Student: The target is a putative pterin-4-alpha-carbinolamine dehydratase from bacteria.

Target sequence: MPETLNPQQFNDLDNWDVDEKGQKISRSFKFKDFKEAWAFMSKCADYAEKMDHHPEWSNVYNKVEVTLTTHDAGGLTQKDLHLAQAMNSFSG

Starting minibinder: MSEAEKEFEEHLRLAVDLVKKMAGVSELDVVRNEDGSVDIVDPNEEKNEKYEIEARLSRDKDGNPVFVLKIRDK

All structures and binding effects here are computed rather than measured.

In the first step, is the binder change D29V predicted to gain binding?

Tutor: No, predicted binding is neutral. Position 29, on the binder's first strand, makes no steady target contact as either aspartate or valine. Binder K21 stops packing on target D46, at no evident cost. The starting design remains the running best.

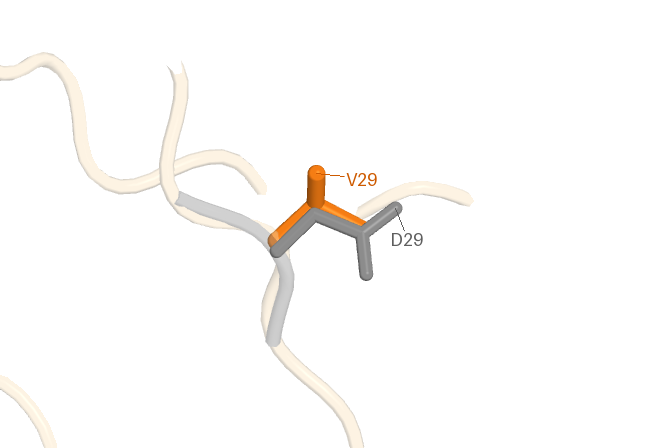
D29V, with no target residue near enough to draw; close-ups show old side chains in gray, new ones in orange and target residues in blue. These views use one predicted model apiece and draw its polar contacts as dashes; some don't hold up in repeat predictions, and the text doesn't count them.

Student: Is L18A+L69G expected to enhance or reduce affinity?

Tutor: It is expected to reduce it sharply. In the binder's first helix, L18 rests against target W38 and A45, while alanine reaches only W38. On the fourth strand, glycine keeps L69's backbone hydrogen bond with target W57 but loses the packing against it. Both changes remove hydrophobic bulk, and either could be responsible.

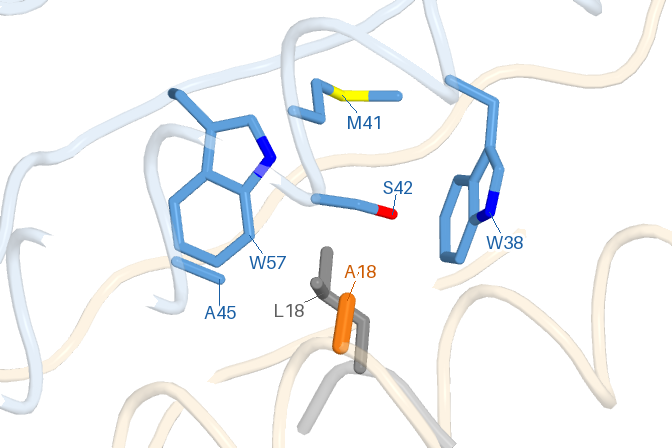
L18A with target W38, M41, S42, A45 and W57.

Student: Would you expect K50R+D73Y to help the binder engage the target?

Tutor: No, it should hinder engagement. In a binder loop, K50 only grazes target D52, whereas arginine forms a salt bridge with it. On the fourth strand, D73 lies near the like charge of target D72, while tyrosine packs on D52 and hydrogen-bonds to its backbone. These contacts look favorable, so they don't explain the loss.

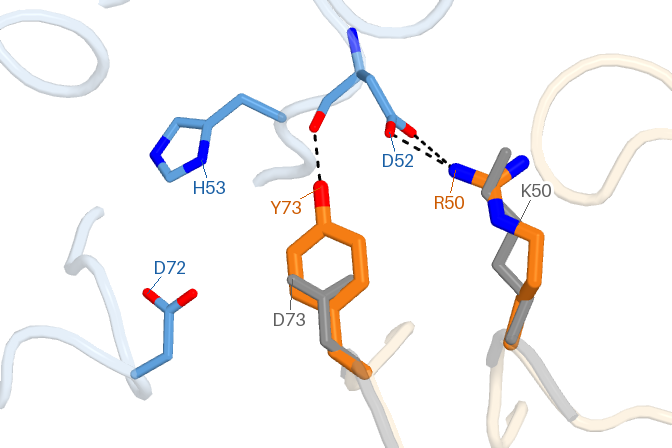
K50R+D73Y with target D52, H53 and D72.

Student: Should M22W+V68I bind worse than the running best?

Tutor: Yes, far worse in the prediction. M22, in the first helix, nestles among target A45, H54, P55 and W57. Tryptophan trades the H54 packing for A48, and fourth-strand I68 loses valine's contact with target S58. Binder L14 and F67 also lose target F34 and M41, respectively. Extra bulk may unseat the binder, though neither change is tested alone.

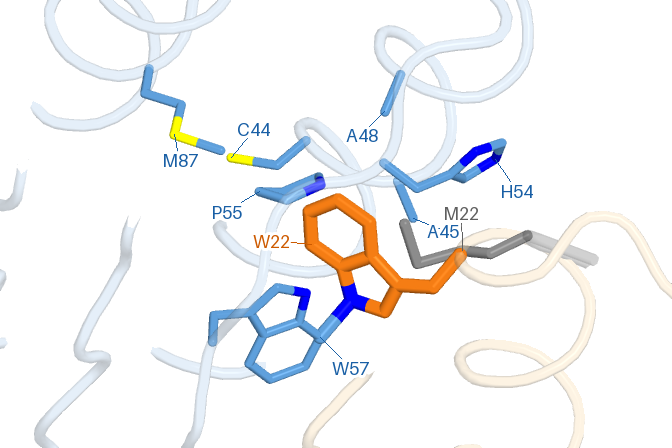
M22W with target A45, A48, H54, P55 and W57.

Student: Does L14V count as a predicted gain of binding?

Tutor: No, it is predicted to lose a great deal. From the first helix, L14 touches both F34 and W38, aromatic residues on a target helix. Valine keeps only W38, probably because it is too short to span them.

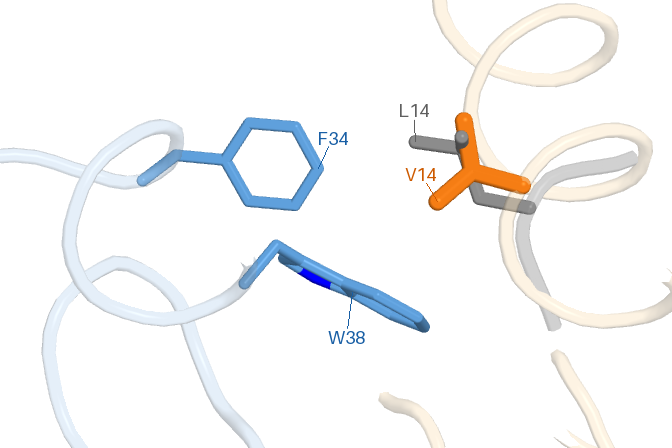
L14V with target F34 and W38.

Student: Which way is L14W expected to move affinity?

Tutor: Downward, though less steeply than with valine. Tryptophan also keeps target W38 and loses F34. Since both a smaller and a larger hydrophobic residue lose that contact, leucine's shape seems to matter.

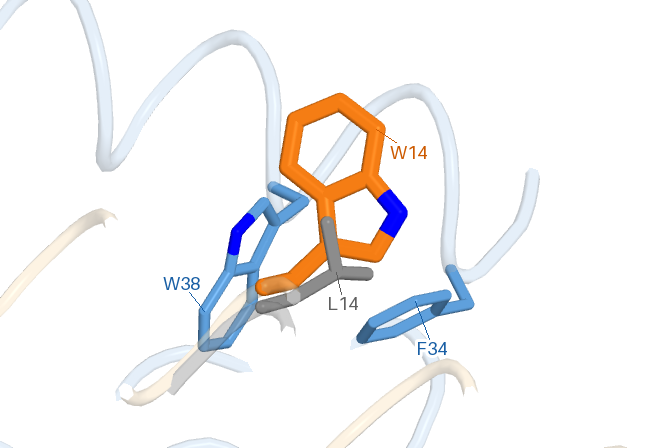
L14W with target F34 and W38.

Student: Should D73P help engagement?

Tutor: Yes, it is predicted to help. Aspartate puts a negative charge beside target D72, while proline is neutral and only brushes H71 and D72. Relief of repulsion is plausible, although the tyrosine paired with K50R removed that charge too, so proline's compactness or rigidity may also count. D73P joins the running best.

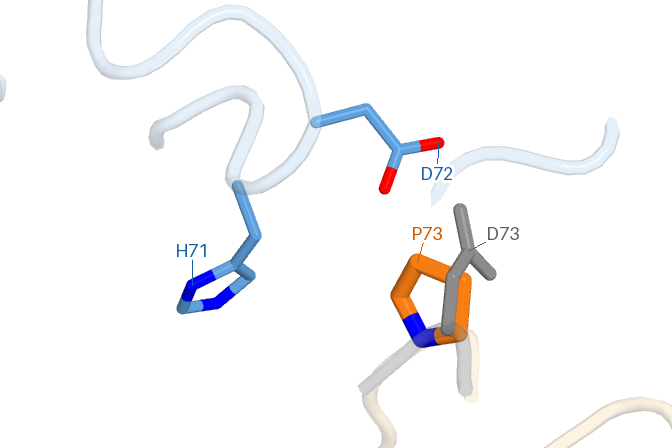
D73P with target H71 and D72.

Student: Would H11F be predicted to bind worse than the running best?

Tutor: Yes, much worse. H11, in the first helix, packs on target F34 and W38 and hydrogen-bonds to N59. Phenylalanine cannot make that bond and retains only F34. Binder L14 loses F34 too, and new contacts from binder N64 and P65 to target Y61 don't compensate. The site appears to need a ring that can also hydrogen-bond.

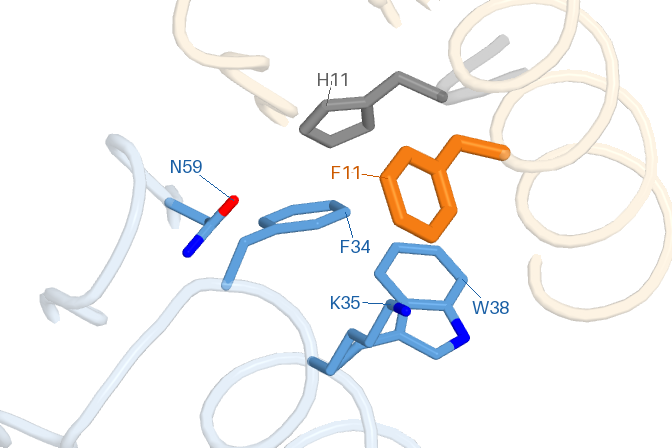
H11F with target F34, K35, W38 and N59.

Student: Is P65L a gain-of-binding variant in the predictions?

Tutor: No, it comes out neutral. On the fourth strand, both residues only skim target N59, V60 and Y61. Binder L18 gains packing on target M41, and binder N64 on V60, while H11 loses W38 and its bond to N59. These shifts may cancel, and proline stays.

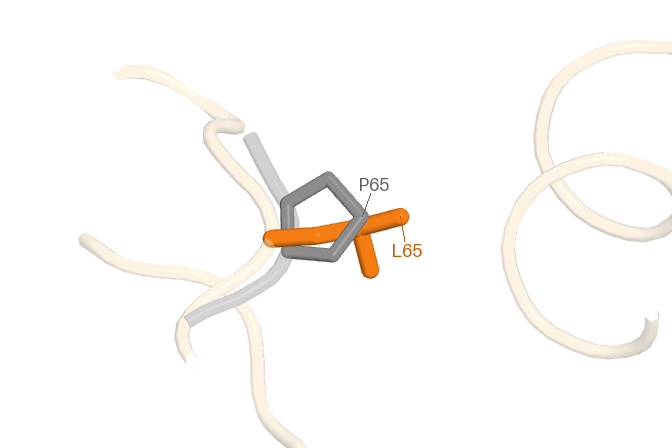
P65L, with no target residue near enough to draw.

Student: Is K21R expected to raise or lower affinity?

Tutor: Neither. Lysine and arginine both form a salt bridge from the first helix to target D46, so either positive side chain seems to serve. Lysine is retained.

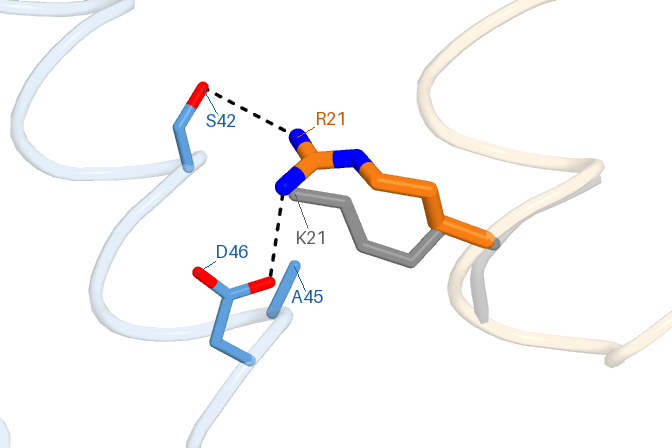
K21R with target S42, A45 and D46.

Student: Would you expect L14Q+Y51L to help engagement?

Tutor: No, it should hinder it badly. Glutamine loses target F34, like the other replacements of L14. On the binder's third strand, Y51 hydrogen-bonds to target D52 and H54 and packs on H54, but leucine has no hydroxyl and hardly reaches H54. Binder H11 also loses its bond to N59. With L14 so sensitive, Y51's share is uncertain.

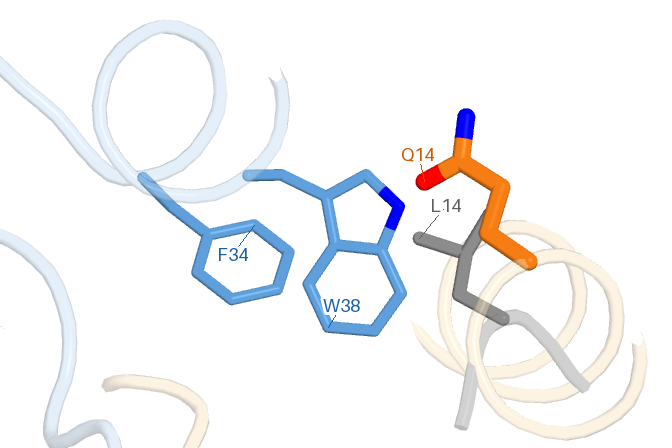
L14Q with target F34 and W38.

Student: Should P65S bind worse than the running best?

Tutor: No, it is predicted to bind far better. Serine, like proline, only skims target N59, V60 and Y61. Binder N64 gains packing on V60, but that also happened with the neutral P65L, so the contacts don't explain the gain. Perhaps a small polar residue lets the strand settle more comfortably. P65S is carried forward.

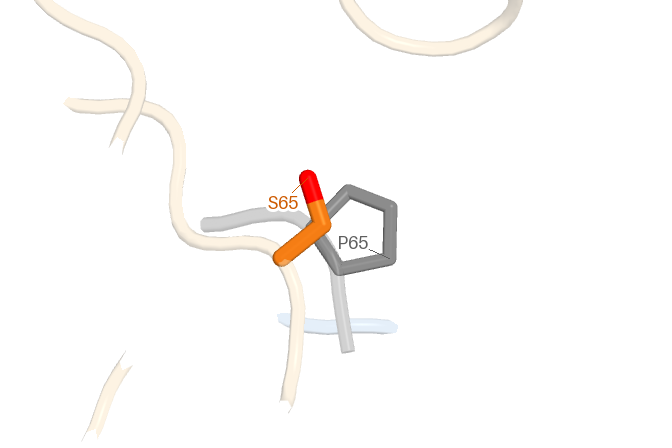
P65S, with no target residue near enough to draw.

Student: Is S65I predicted to gain binding?

Tutor: No, it loses binding in the prediction. Isoleucine makes the same glancing contacts as serine. With proline and leucine also trailing serine, the preference may be for small size or polarity, but the contacts don't show why.

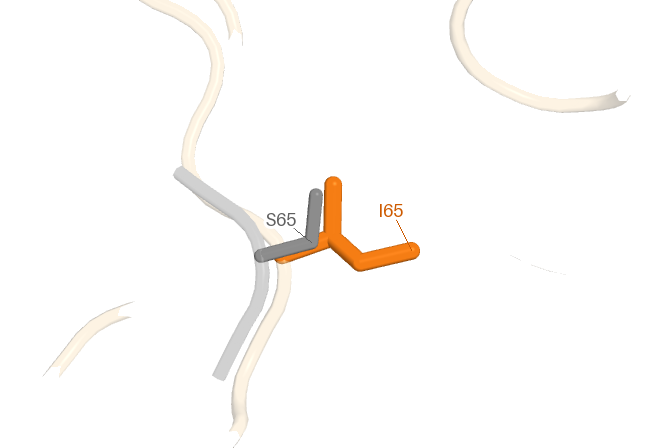
S65I, with no target residue near enough to draw.

Student: What is K70A expected to do to affinity?

Tutor: Very little. On the fourth strand, K70 packs against target E56 without a salt bridge, and alanine keeps that packing. Binder Y51 picks up a hydrogen bond to H54. Lysine's length and charge seem dispensable, but the running best is unchanged.

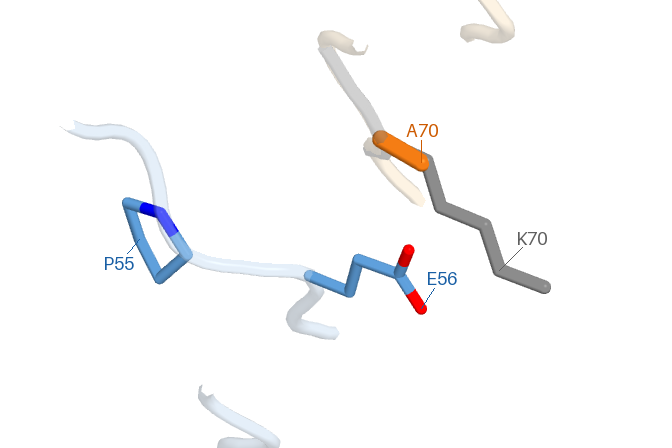
K70A with target P55 and E56.

Student: Should I71R help the binder engage?

Tutor: No, it is predicted to hinder. I71, on the fourth strand, packs on target H54, and arginine adds a hydrogen bond to it. However, binder M22 loses its backbone bond to H54 and its packing on P55, and Y51 loses its bond to D52. The long, charged side chain probably disturbs its neighbors around this target loop.

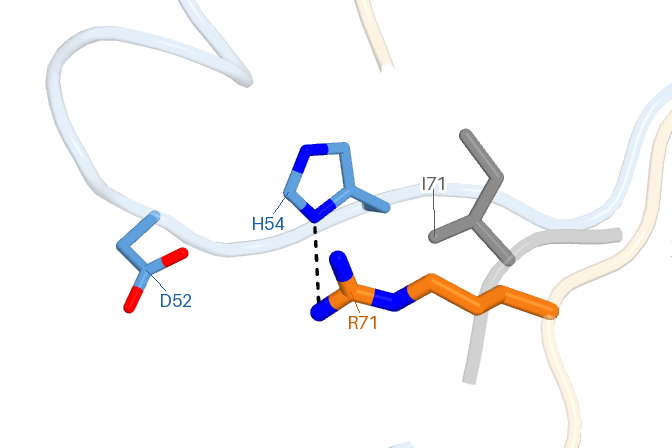
I71R with target D52 and H54.

Student: Would L69Q+K70S be predicted to bind worse than the running best?

Tutor: No, it should bind better. Glutamine preserves leucine's backbone hydrogen bond and packing with target W57, while serine largely withdraws from E56. No new contact explains the gain, and neither change can take the credit alone, but position 69 evidently tolerates a polar side chain. Both enter the running best.

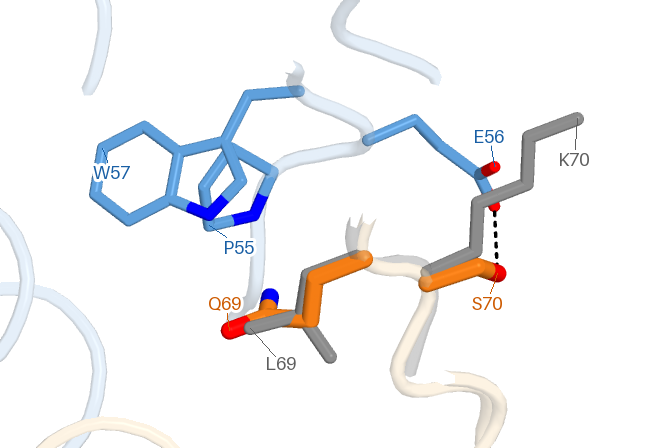
L69Q+K70S with target P55, E56 and W57.

Student: Does R72A gain binding in the predictions?

Tutor: No, it is neutral. Binder R72, on the fourth strand, forms a salt bridge with target E56 and both hydrogen-bonds to and packs on H71. Alanine keeps only the packing. Those polar links apparently add little, perhaps because water competes for them. Arginine stays.

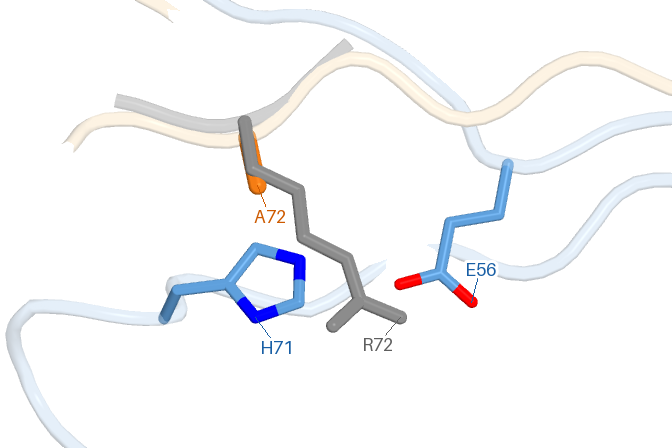
R72A with target E56 and H71.

Student: Is H11N+S70K expected to enhance or reduce affinity?

Tutor: It is expected to reduce it greatly. Asparagine keeps target F34 but loses W38 and the bond to N59, as phenylalanine did. Lysine restores packing on E56, while binder R72 loses its bond to H71. Earlier running bests carried K70, which makes H11N the likelier cause, though the pair doesn't prove it.

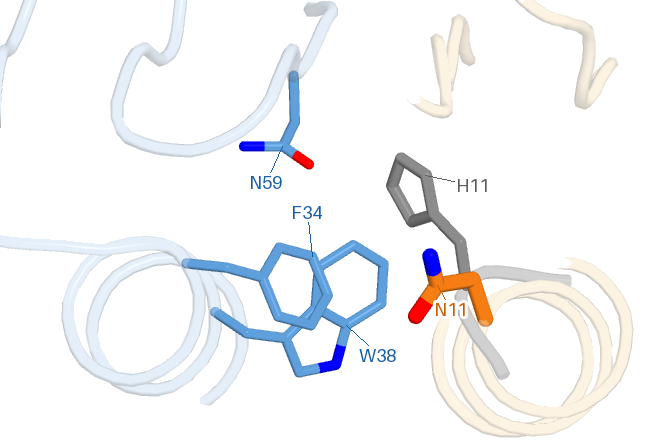
H11N with target F34, W38 and N59.

Student: Which design is best overall?

Tutor: The one carrying P65S+L69Q+K70S+D73P. It is predicted to bind far better than the start, with a confidently modelled interface.

Final sequence: MSEAEKEFEEHLRLAVDLVKKMAGVSELDVVRNEDGSVDIVDPNEEKNEKYEIEARLSRDKDGNSVFVQSIRPK

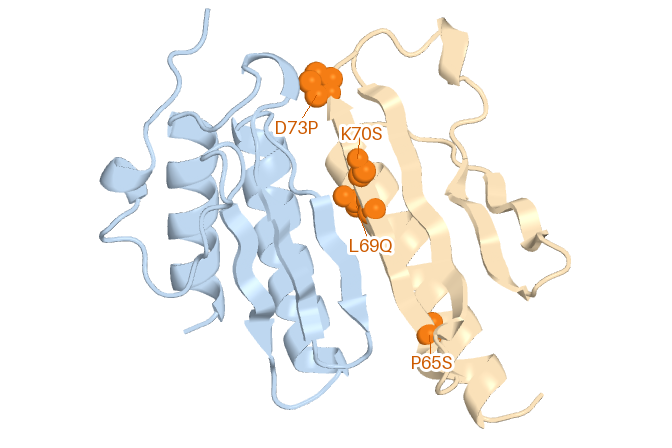
The final complex, with the target in pale blue, the binder in pale orange and side chains that differ from the start as orange spheres.

Student: So what does this target want from a binder?

Tutor: The predictions favor a helix covering its hydrophobic face and a strand pairing with its own. On the binder's helix, they favor histidine at 11, reaching target F34, W38 and N59, and leucine at 14, spanning F34 and W38. L18 and M22 cover the surface around target A45 and W57, though they were only changed in pairs. Either lysine or arginine at 21 suits target D46.

On the binder's strand, F67 and Q69 make backbone bonds with target N59 and W57, and F67 also packs on W38 and M41. Binder Y51 and I71 sit against target H54. The predictions favor serine at 65, glutamine at 69 together with serine at 70, and proline over aspartate at 73, near target D72.

They disfavor replacing H11 or L14, putting arginine at 71, and the paired changes that shrink 18 and 69 or enlarge 22 and 68. Extra salt bridges and hydrogen bonds are no guarantee of better predicted binding, especially when they disturb the packing already there.